Side-chain substitutions in an antibody Fv against HmoA

The target is the heme-degrading monooxygenase HmoA from Actinomycetes.

Target sequence: MILEVALIDIRPGEEEAFAAAYRKAHPIVRGTPGFRSIRMTRGVESPSRFVLLVEWDSVEAHLENFRASERFNEWRGLIGQYFAGPPLVEHFTDVPTDA

Starting Fv, with each chain numbered sequentially: VH: QVQLVQSGAEVKKPGASVKVSCKASGYIFTLAYLHWVRQAPGQGLEWMGYIIPINGGTNYHQNFKDRVTMTRDTSISTAYMELSRLRSDDTAVYYCARSNPRRLWGNSLDPWGQGTTVTVSS VL: DIVMSQSPSSLSASVGDRVTITCKSSQSLSNSKSLVIKPAWYQQKPGKSPKLLIYWASYLQSGVPDRFSGSGSGTDFTLTISSLQPEDFATYYCQQDYKGITFGQGTKLEIK

A model of the two together, with the target as the first chain:
């Protein structure tokens, strides 16, 4: 399992429009082979800052099945207009807590 | 330092094939895309397509899809572009270039390889 | 493909001049679903590979002098060099990345 983390800054005053666009668009991500889960979170201290969390089977599922597909073009076409700047996107694995 | 180092110049006859290599270093090869871009003498930049090194998946520009093959060998962090049925108008410098993984919403290209000159002449 | 039209095709200027190069994307190839094109800009000197200057329309690549700036929105974008230096004489390209990559045809910047 791989966690994709996208740090997304939204233009101030456009947060509600962005959230509405996300609600319409997230099924595009969900339909991708290797998708596991998606969460969009909003900053408490910085309400124009959002963190998108997507679980994938692998980095390949994100990069091949979603990022390189027409699904990604549709996705960014619906939500990308609200971005104040380019999102920072990275992949993470769990740090184990038990032996 | 992130580097892309390409194979040397090639001289080919019409109808032949050419295979250009691009060896990557300084980053995790499977976490970025590698693009191929060519430039004919005195002309602008023409995007040919990209490869996804993690699994070898490709996305080719329509103008090249019937003649180009992009592959990679992850064990040596090397990508390859092969262009078949060469014509004189395929004479160009061929570049590999990486999509910057920290700017994933765009495919800005950094760095570029040094270029490989391919000359196609009778 | 989205067409990226640069103007001018060539430009003569003196050291110290302010220079603006424009790039216009085709509206007929953009999806009306609100994707705003955020181009990259490249500098290429003779015999050298292109060098990334600006990404996402206005963000300066690390190591690029701050006399370079990018701006624009919708379909109209500009690269500005606020005070030309001798090393800035080169060819400049814009680039879009929606459904593949398209480059502008280039702008050659020469010494006057």
């Amino acid at each position: 399992m791989i966690l994709e983390v996208a740090l997304i800054d939204i233009r101030p005053g456009e947060e509600e429009a962005f959230a509405a666009a996300y609600r319409k668009a997230h099924p595009i991500v969900r339909g991708t082979p290797g998708f596991r889960s998606i969460r969009m979170t909003r900053g408490v201290e910085s309400p124009s800052r959002f963190v998108l969390l997507v679980e994938w089977d692998s980095v390949e599922a994100h990069l091949e099945n979603f990022r390189a597909s027409e699904r990604f073009n549709e996705w960014r076409g619906l939500i990308g207009q609200y971005f104040a700047g380019p999102p920072l996107v990275e992949h993470f694995t769990d740090v184990p807590t038990d032996a | 330092q992130v580097q892309l180092v390409q194979s040397g110049a090639e001289v080919k006859k019409p109808g032949a094939s050419v295979k250009v290599s691009c060896k990557a270093s300084g980053y995790i090869f499977t976490l970025a895309y590698l693009h191929w871009v060519r430039q004919a003498p005195g002309q602008g930049l023409e995007w040919m397509g990209y490869i996804i090194p993690i699994n070898g998946g490709t996305n080719y520009h329509q103008n090249f899809k019937d003649r180009v093959t992009m592959t990679r060998d992850t064990s040596i962090s090397t990508a390859y572009m092969e262009l078949s049925r060469l014509r004189s108008d395929d004479t160009a410098v061929y570049y590999c270039a990486r999509s910057n993984p920290r700017r994933l919403w765009g495919n800005s290209l950094d760095p570029w390889g040094q270029g490989t000159t391919v000359t196609v002449s009778s | 493909d989205i067409v990226m039209s640069q103007s001018p095709s060539s430009l003569s200027a003196s050291v110290g001049d302010r220079v603006t190069i424009t790039c216009k994307s085709s509206q007929s190839l953009s999806n009306s679903k609100s994707l705003v094109i955020k181009p990259a800009w490249y500098q290429q000197k003779p015999g050298k590979s292109p060098k990334l200057l600006i990404y996402w329309a206005s963000y300066l690549q690390s190591g690029v002098p701050d006399r370079f700036s990018g701006s624009g929105s919708g379909t109209d974008f500009t690269l500005t060099i606020s005070s030309l230096q001798p090393e800035d004489f080169a060819t400049y390209y814009c680039q879009q990345d929606y459904k593949g990559i398209t480059f502008g045809q280039g702008t050659k910047l020469e010494i006057k």

All structures and binding effects described here are predicted by computation, and none has been measured.

1. Light-chain D97Q ranks far worse than the starting design, which remains the parent, the best design so far. In CDR-L3, the aspartate forms a salt bridge with target R76, and its backbone hydrogen bonds to the same residue. The glutamine variant cannot be placed reliably on the target, so its contacts are unknown. Glutamine is longer and neutral, making loss of the charge pair a plausible cause.

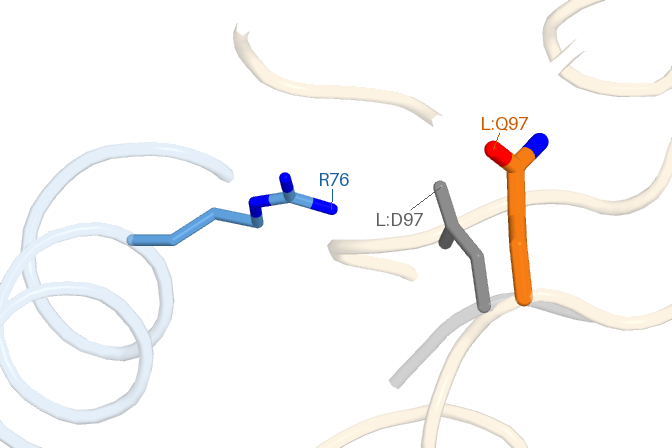
Light-chain D97Q beside target R76, with the old side chain in gray, the new one in orange and the target in blue. Throughout, dashed lines are the polar contacts of just the one model drawn; the text goes by what most predictions agree on, which may be fewer bonds.

2. Heavy-chain Y33Q underperforms in silico and is set aside. This CDR-H1 tyrosine lies against target R67 and hydrogen bonds to the backbone of target L63, whereas glutamine only grazes R67. The ring and the hydroxyl disappear together, so this variant alone cannot say which matters more.

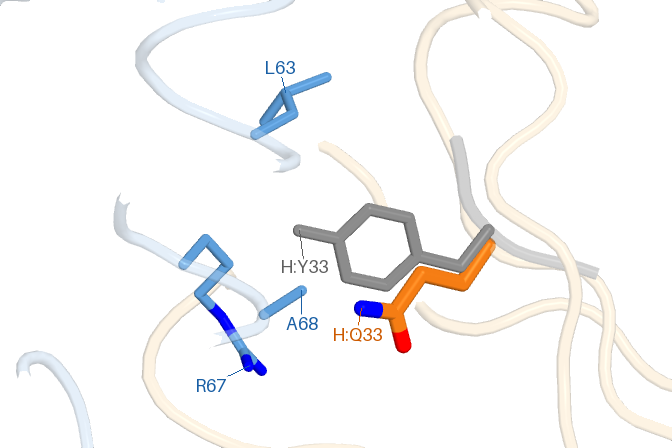
Heavy-chain Y33Q with target L63, R67 and A68.

3. Together, heavy-chain I54R and W105L are predicted to be severely damaging, and neither is kept. In the parent, I54 of CDR-H2 rests on target V59 and E60, while W105 of CDR-H3 sits among target F72, W75, R76, I79, F83 and P87. The variant yields no trustworthy model of the complex. Leucine may underfill that largely hydrophobic pocket, and arginine may fit poorly where isoleucine lay, but the two effects cannot be separated.

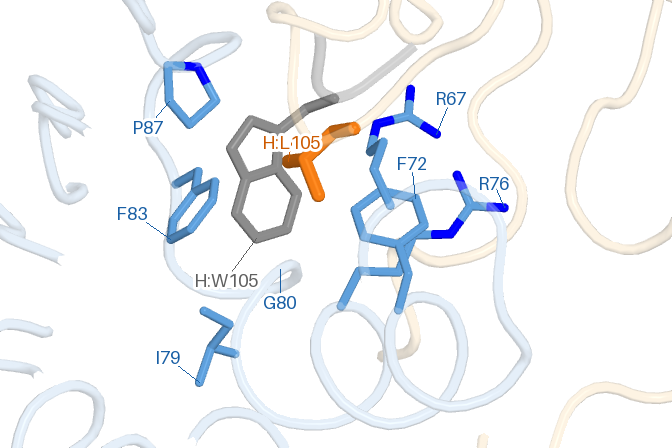
Heavy-chain W105L with target R67, F72, R76, I79, G80, F83 and P87.

4. Heavy-chain G106Y ranks far better and becomes the parent. Glycine, having no side chain, makes only glancing contact with target R67. Tyrosine lays a ring against target R76, F83 and P87. Nearby, heavy-chain R102, R103 and W105 gain contacts with target E90, L88 and L52, respectively, although target R76 loses its packing with W105 and its hydrogen bond to the light-chain D97 backbone. The ring probably helps by covering nonpolar surface and settling CDR-H3 against the target.

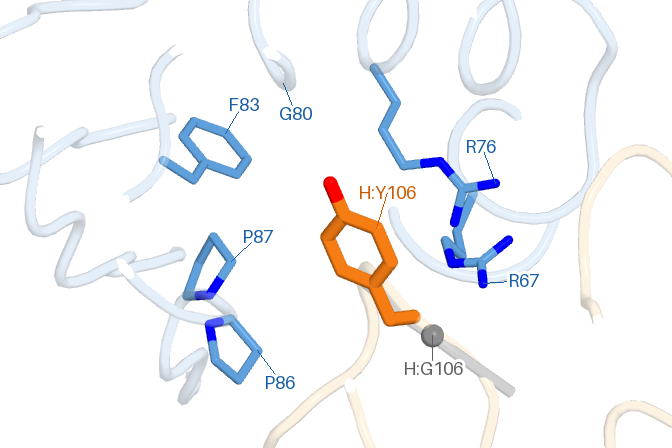
Heavy-chain G106Y with target R67, R76, G80, F83, P86 and P87.

5. The variant carrying heavy-chain Y50V and W105K underperforms by a wide margin and is dropped. Y50 only brushes target A68, while W105 fills the hydrophobic pocket, and neither replacement holds a stable contact with the target. Burying a charged lysine among aromatic and aliphatic residues is expected to be costly. That makes W105K the likelier cause, though Y50 could also support the shape of the binding loops.

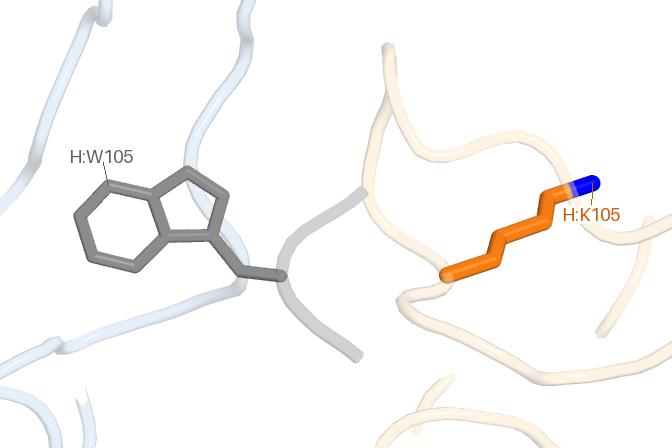
Heavy-chain W105K, with the parent superimposed on the variant's pose.

6. Heavy-chain Y33F is predicted to be tolerated, ranking level with the parent, which keeps its tyrosine. Phenylalanine cannot hydrogen bond to the backbone of target L63, but it still lies against L63 and R67 and also reaches target A68. Read alongside Y33Q, this suggests that the aromatic ring does the useful work and the hydroxyl is dispensable.

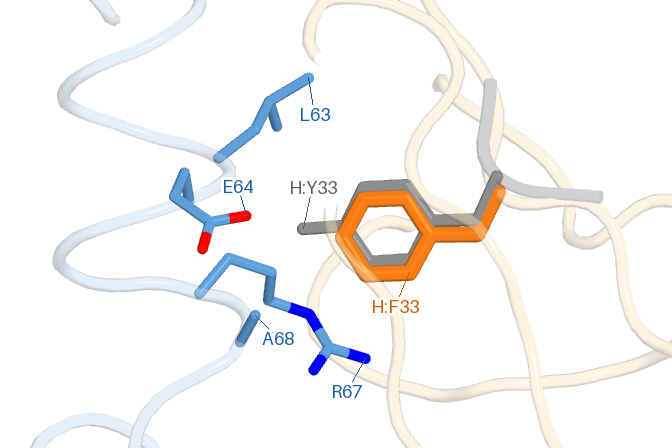
Heavy-chain Y33F with target L63, E64, R67 and A68.

7. With heavy-chain N55S, the design outperforms the parent in silico and replaces it. In the parent, this CDR-H2 asparagine touches and hydrogen bonds to target E60. Serine contacts both E60 and E64, one helical turn apart, and moves the hydrogen bond to E64. Heavy-chain I54 also gains contact with target L63. The shorter polar side chain may let the loop fit the helix more closely.

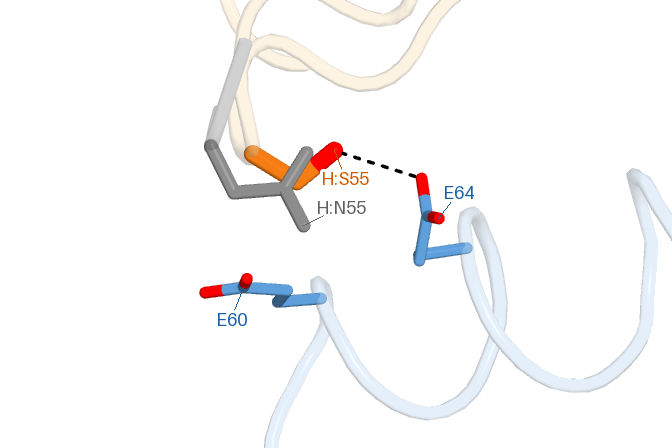
Heavy-chain N55S with target E60 and E64.

8. Heavy-chain R103L with N107L ranks better, and both substitutions pass into the new parent. L103 stays against target P86 but gives up the arginine's hydrogen bond to that backbone and its contact with target L88. L107 rests on target R67, which asparagine scarcely reached. Heavy-chain L104 adds packing with R67, and W105 now reaches target A6. Nonpolar side chains may suit the proline ring and the aliphatic stem of R67, but neither leucine can be credited separately.

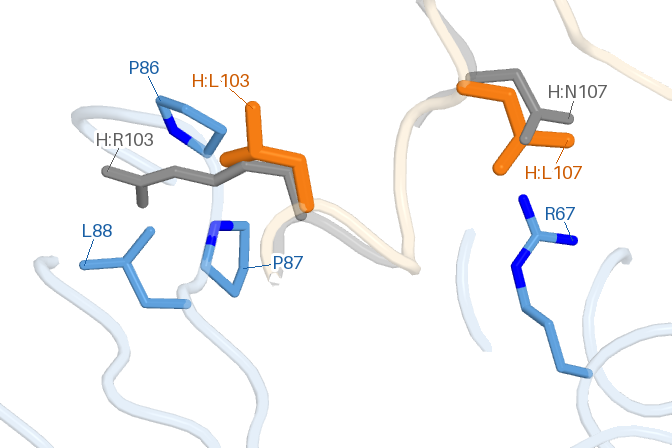
Heavy-chain R103L and N107L with target R67, P86, P87 and L88.

9. Heavy-chain L107I leaves the ranking essentially unchanged, so leucine stays. Isoleucine branches closer to the backbone and keeps little of the contact with target R67. The salt bridge between light-chain D97 and R67 also goes, while heavy-chain L103 picks up target L88. Close packing between position 107 and R67 therefore seems unnecessary, a caution against using it to explain the previous gain.

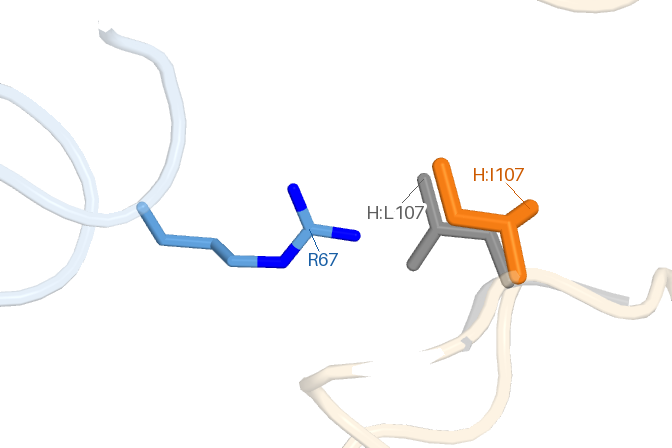
Heavy-chain L107I with target R67.

10. Combining heavy-chain R102Y with light-chain W56I is predicted to be damaging, and the parent stands. Y102 keeps the backbone-to-backbone hydrogen bond with target V89 and still touches E90, but cannot form the arginine's salt bridge to it. In CDR-L2, W56 spans the target loop from F83 to P86, whereas isoleucine reaches only P86. Heavy-chain Y106 also loses target F83 and P87. The missing charge, the reduced cover of this loop, or both could be responsible.

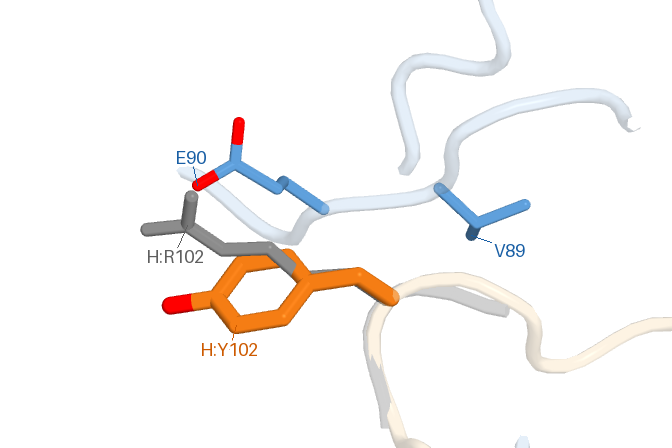
Heavy-chain R102Y with target V89 and E90.

11. Light-chain Y59F ranks about the same as the parent and is not adopted. Either ring lies over target G85 and P86, and no contacts change elsewhere. Glycine and proline offer a surface well suited to a flat aromatic face, and the hydroxyl appears to add little.

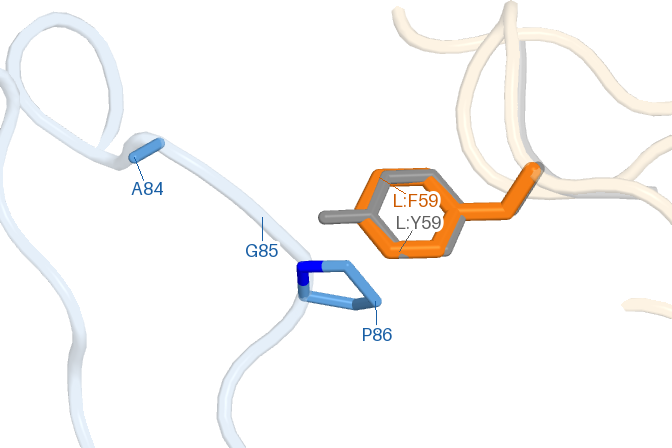
Light-chain Y59F with target A84, G85 and P86.

12. Heavy-chain W105F paired with light-chain W56Q ranks far worse and is discarded. Phenylalanine keeps much of the pocket, along with the backbone hydrogen bond to target R76, but no longer reaches target A6, I8, L52 or V89. Glutamine has no lasting contact with the target, giving up the whole stretch from F83 to P86. This more complete loss casts suspicion on W56Q, although the pair does not isolate it.

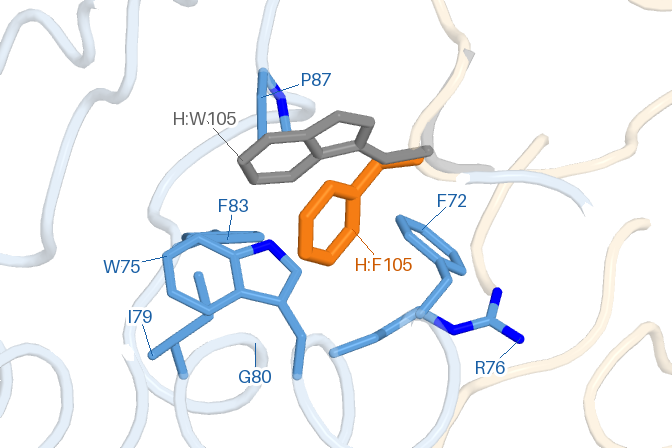
Heavy-chain W105F with target F72, W75, R76, I79, G80, F83 and P87.

13. Two tyrosine substitutions, heavy-chain L104Y and L107Y, underperform in silico, so both leucines remain. Y104 retains the contacts with target L63, R67 and V89 and adds a hydrogen bond to target H62. Y107 stays on R67 and hydrogen bonds to it. These local gains do not explain the result. One possibility is that the bulkier rings shift CDR-H3, since heavy-chain W105 loses target A6 and I8. Extra hydrogen bonds do not guarantee a better ranking.

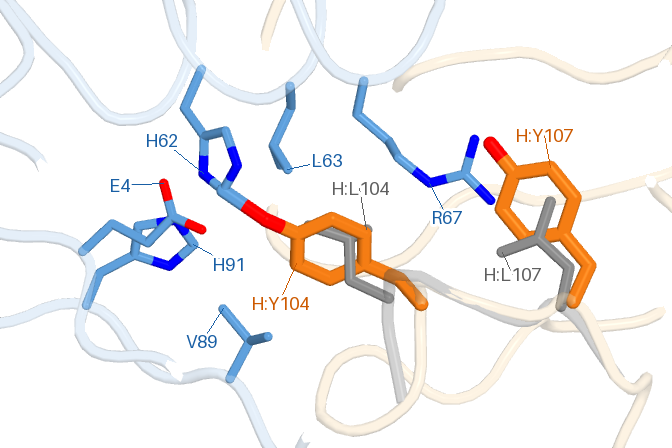
Heavy-chain L104Y and L107Y with target E4, H62, L63, R67, V89 and H91.

14. Heavy-chain R102K is predicted to be tolerated but offers no advantage, and arginine is retained. Lysine reproduces the backbone hydrogen bond with target V89, as well as the packing and salt bridge with target E90. Either long, positively charged side chain seems to serve beside this strand.

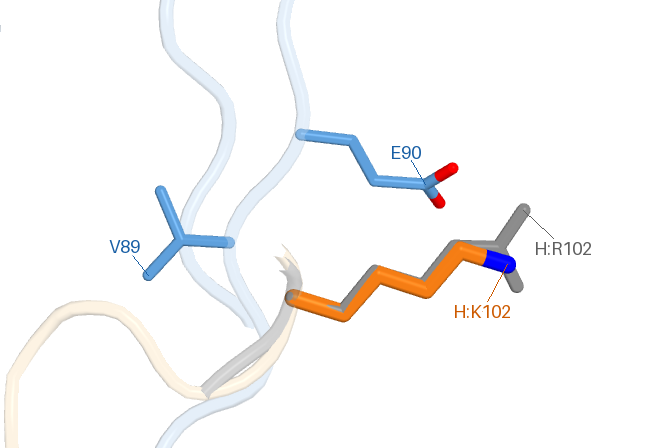
Heavy-chain R102K with target V89 and E90.

15. Heavy-chain W105Y ranks on a par with the parent, which stays as it is. Tyrosine loses target A6, I8, L52 and I79 but keeps F72, W75, F83, P87 and V89. It also preserves the backbone hydrogen bond to target R76 and adds a hydrogen bond to W75, which may offset its smaller size. The pocket thus appears to accept another aromatic residue, and the lost A6 and I8 contacts are unlikely to explain variants 12 and 13 by themselves.

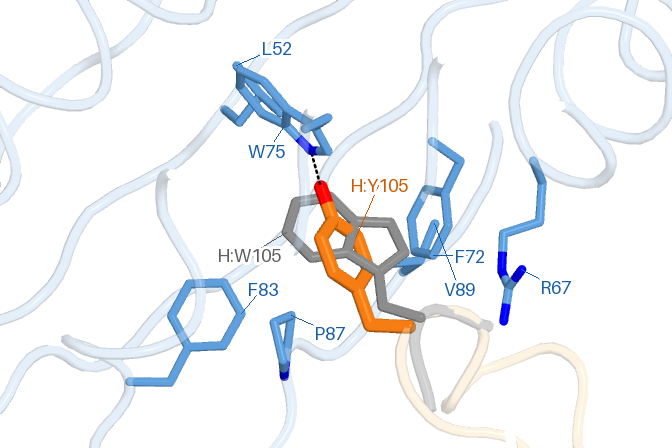
Heavy-chain W105Y with target L52, R67, F72, W75, F83, P87 and V89.

The best design overall is variant 8, which carries heavy-chain N55S, R103L, G106Y and N107L with an unchanged light chain. It ranks far better than the start, and its interface is predicted with confidence.

Final sequence: VH: QVQLVQSGAEVKKPGASVKVSCKASGYIFTLAYLHWVRQAPGQGLEWMGYIIPISGGTNYHQNFKDRVTMTRDTSISTAYMELSRLRSDDTAVYYCARSNPRLLWYLSLDPWGQGTTVTVSS VL: DIVMSQSPSSLSASVGDRVTITCKSSQSLSNSKSLVIKPAWYQQKPGKSPKLLIYWASYLQSGVPDRFSGSGSGTDFTLTISSLQPEDFATYYCQQDYKGITFGQGTKLEIK

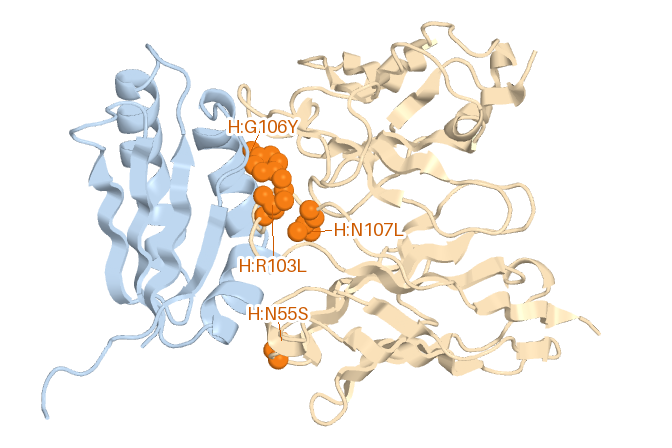
The final complex, with the target in pale blue, the binder in pale orange and the side chains that differ from the start as orange spheres.

Against HmoA, the predictions favor an aromatic core in CDR-H3. Heavy-chain position 105 takes tryptophan or tyrosine in the pocket lined by target F72, W75, F83 and P87. Tyrosine at heavy-chain 106 covers target R76, F83 and P87 and is the single substitution predicted to be most advantageous. Around this core, the preferred design has leucines at heavy-chain 103, 104 and 107, with isoleucine equally acceptable at 107.

Along the target helix from V59 to A68, the models prefer an aromatic ring at heavy-chain 33 and a small polar serine at heavy-chain 55. Over the target loop from F83 to P86, they favor keeping light-chain W56, with tyrosine or phenylalanine at light-chain 59. Complementary charges complete the interface: light-chain D97 pairs with target R76 and R67, and arginine or lysine at heavy-chain 102 pairs with target E90.

The predictions argue directly against glutamine at light-chain 97 or heavy-chain 33. With less certainty, because the evidence comes from paired substitutions, they also discourage leucine or lysine at heavy-chain 105, smaller nonaromatic residues at light-chain 56, removing the charge at heavy-chain 102, and placing tyrosines at both heavy-chain 104 and 107.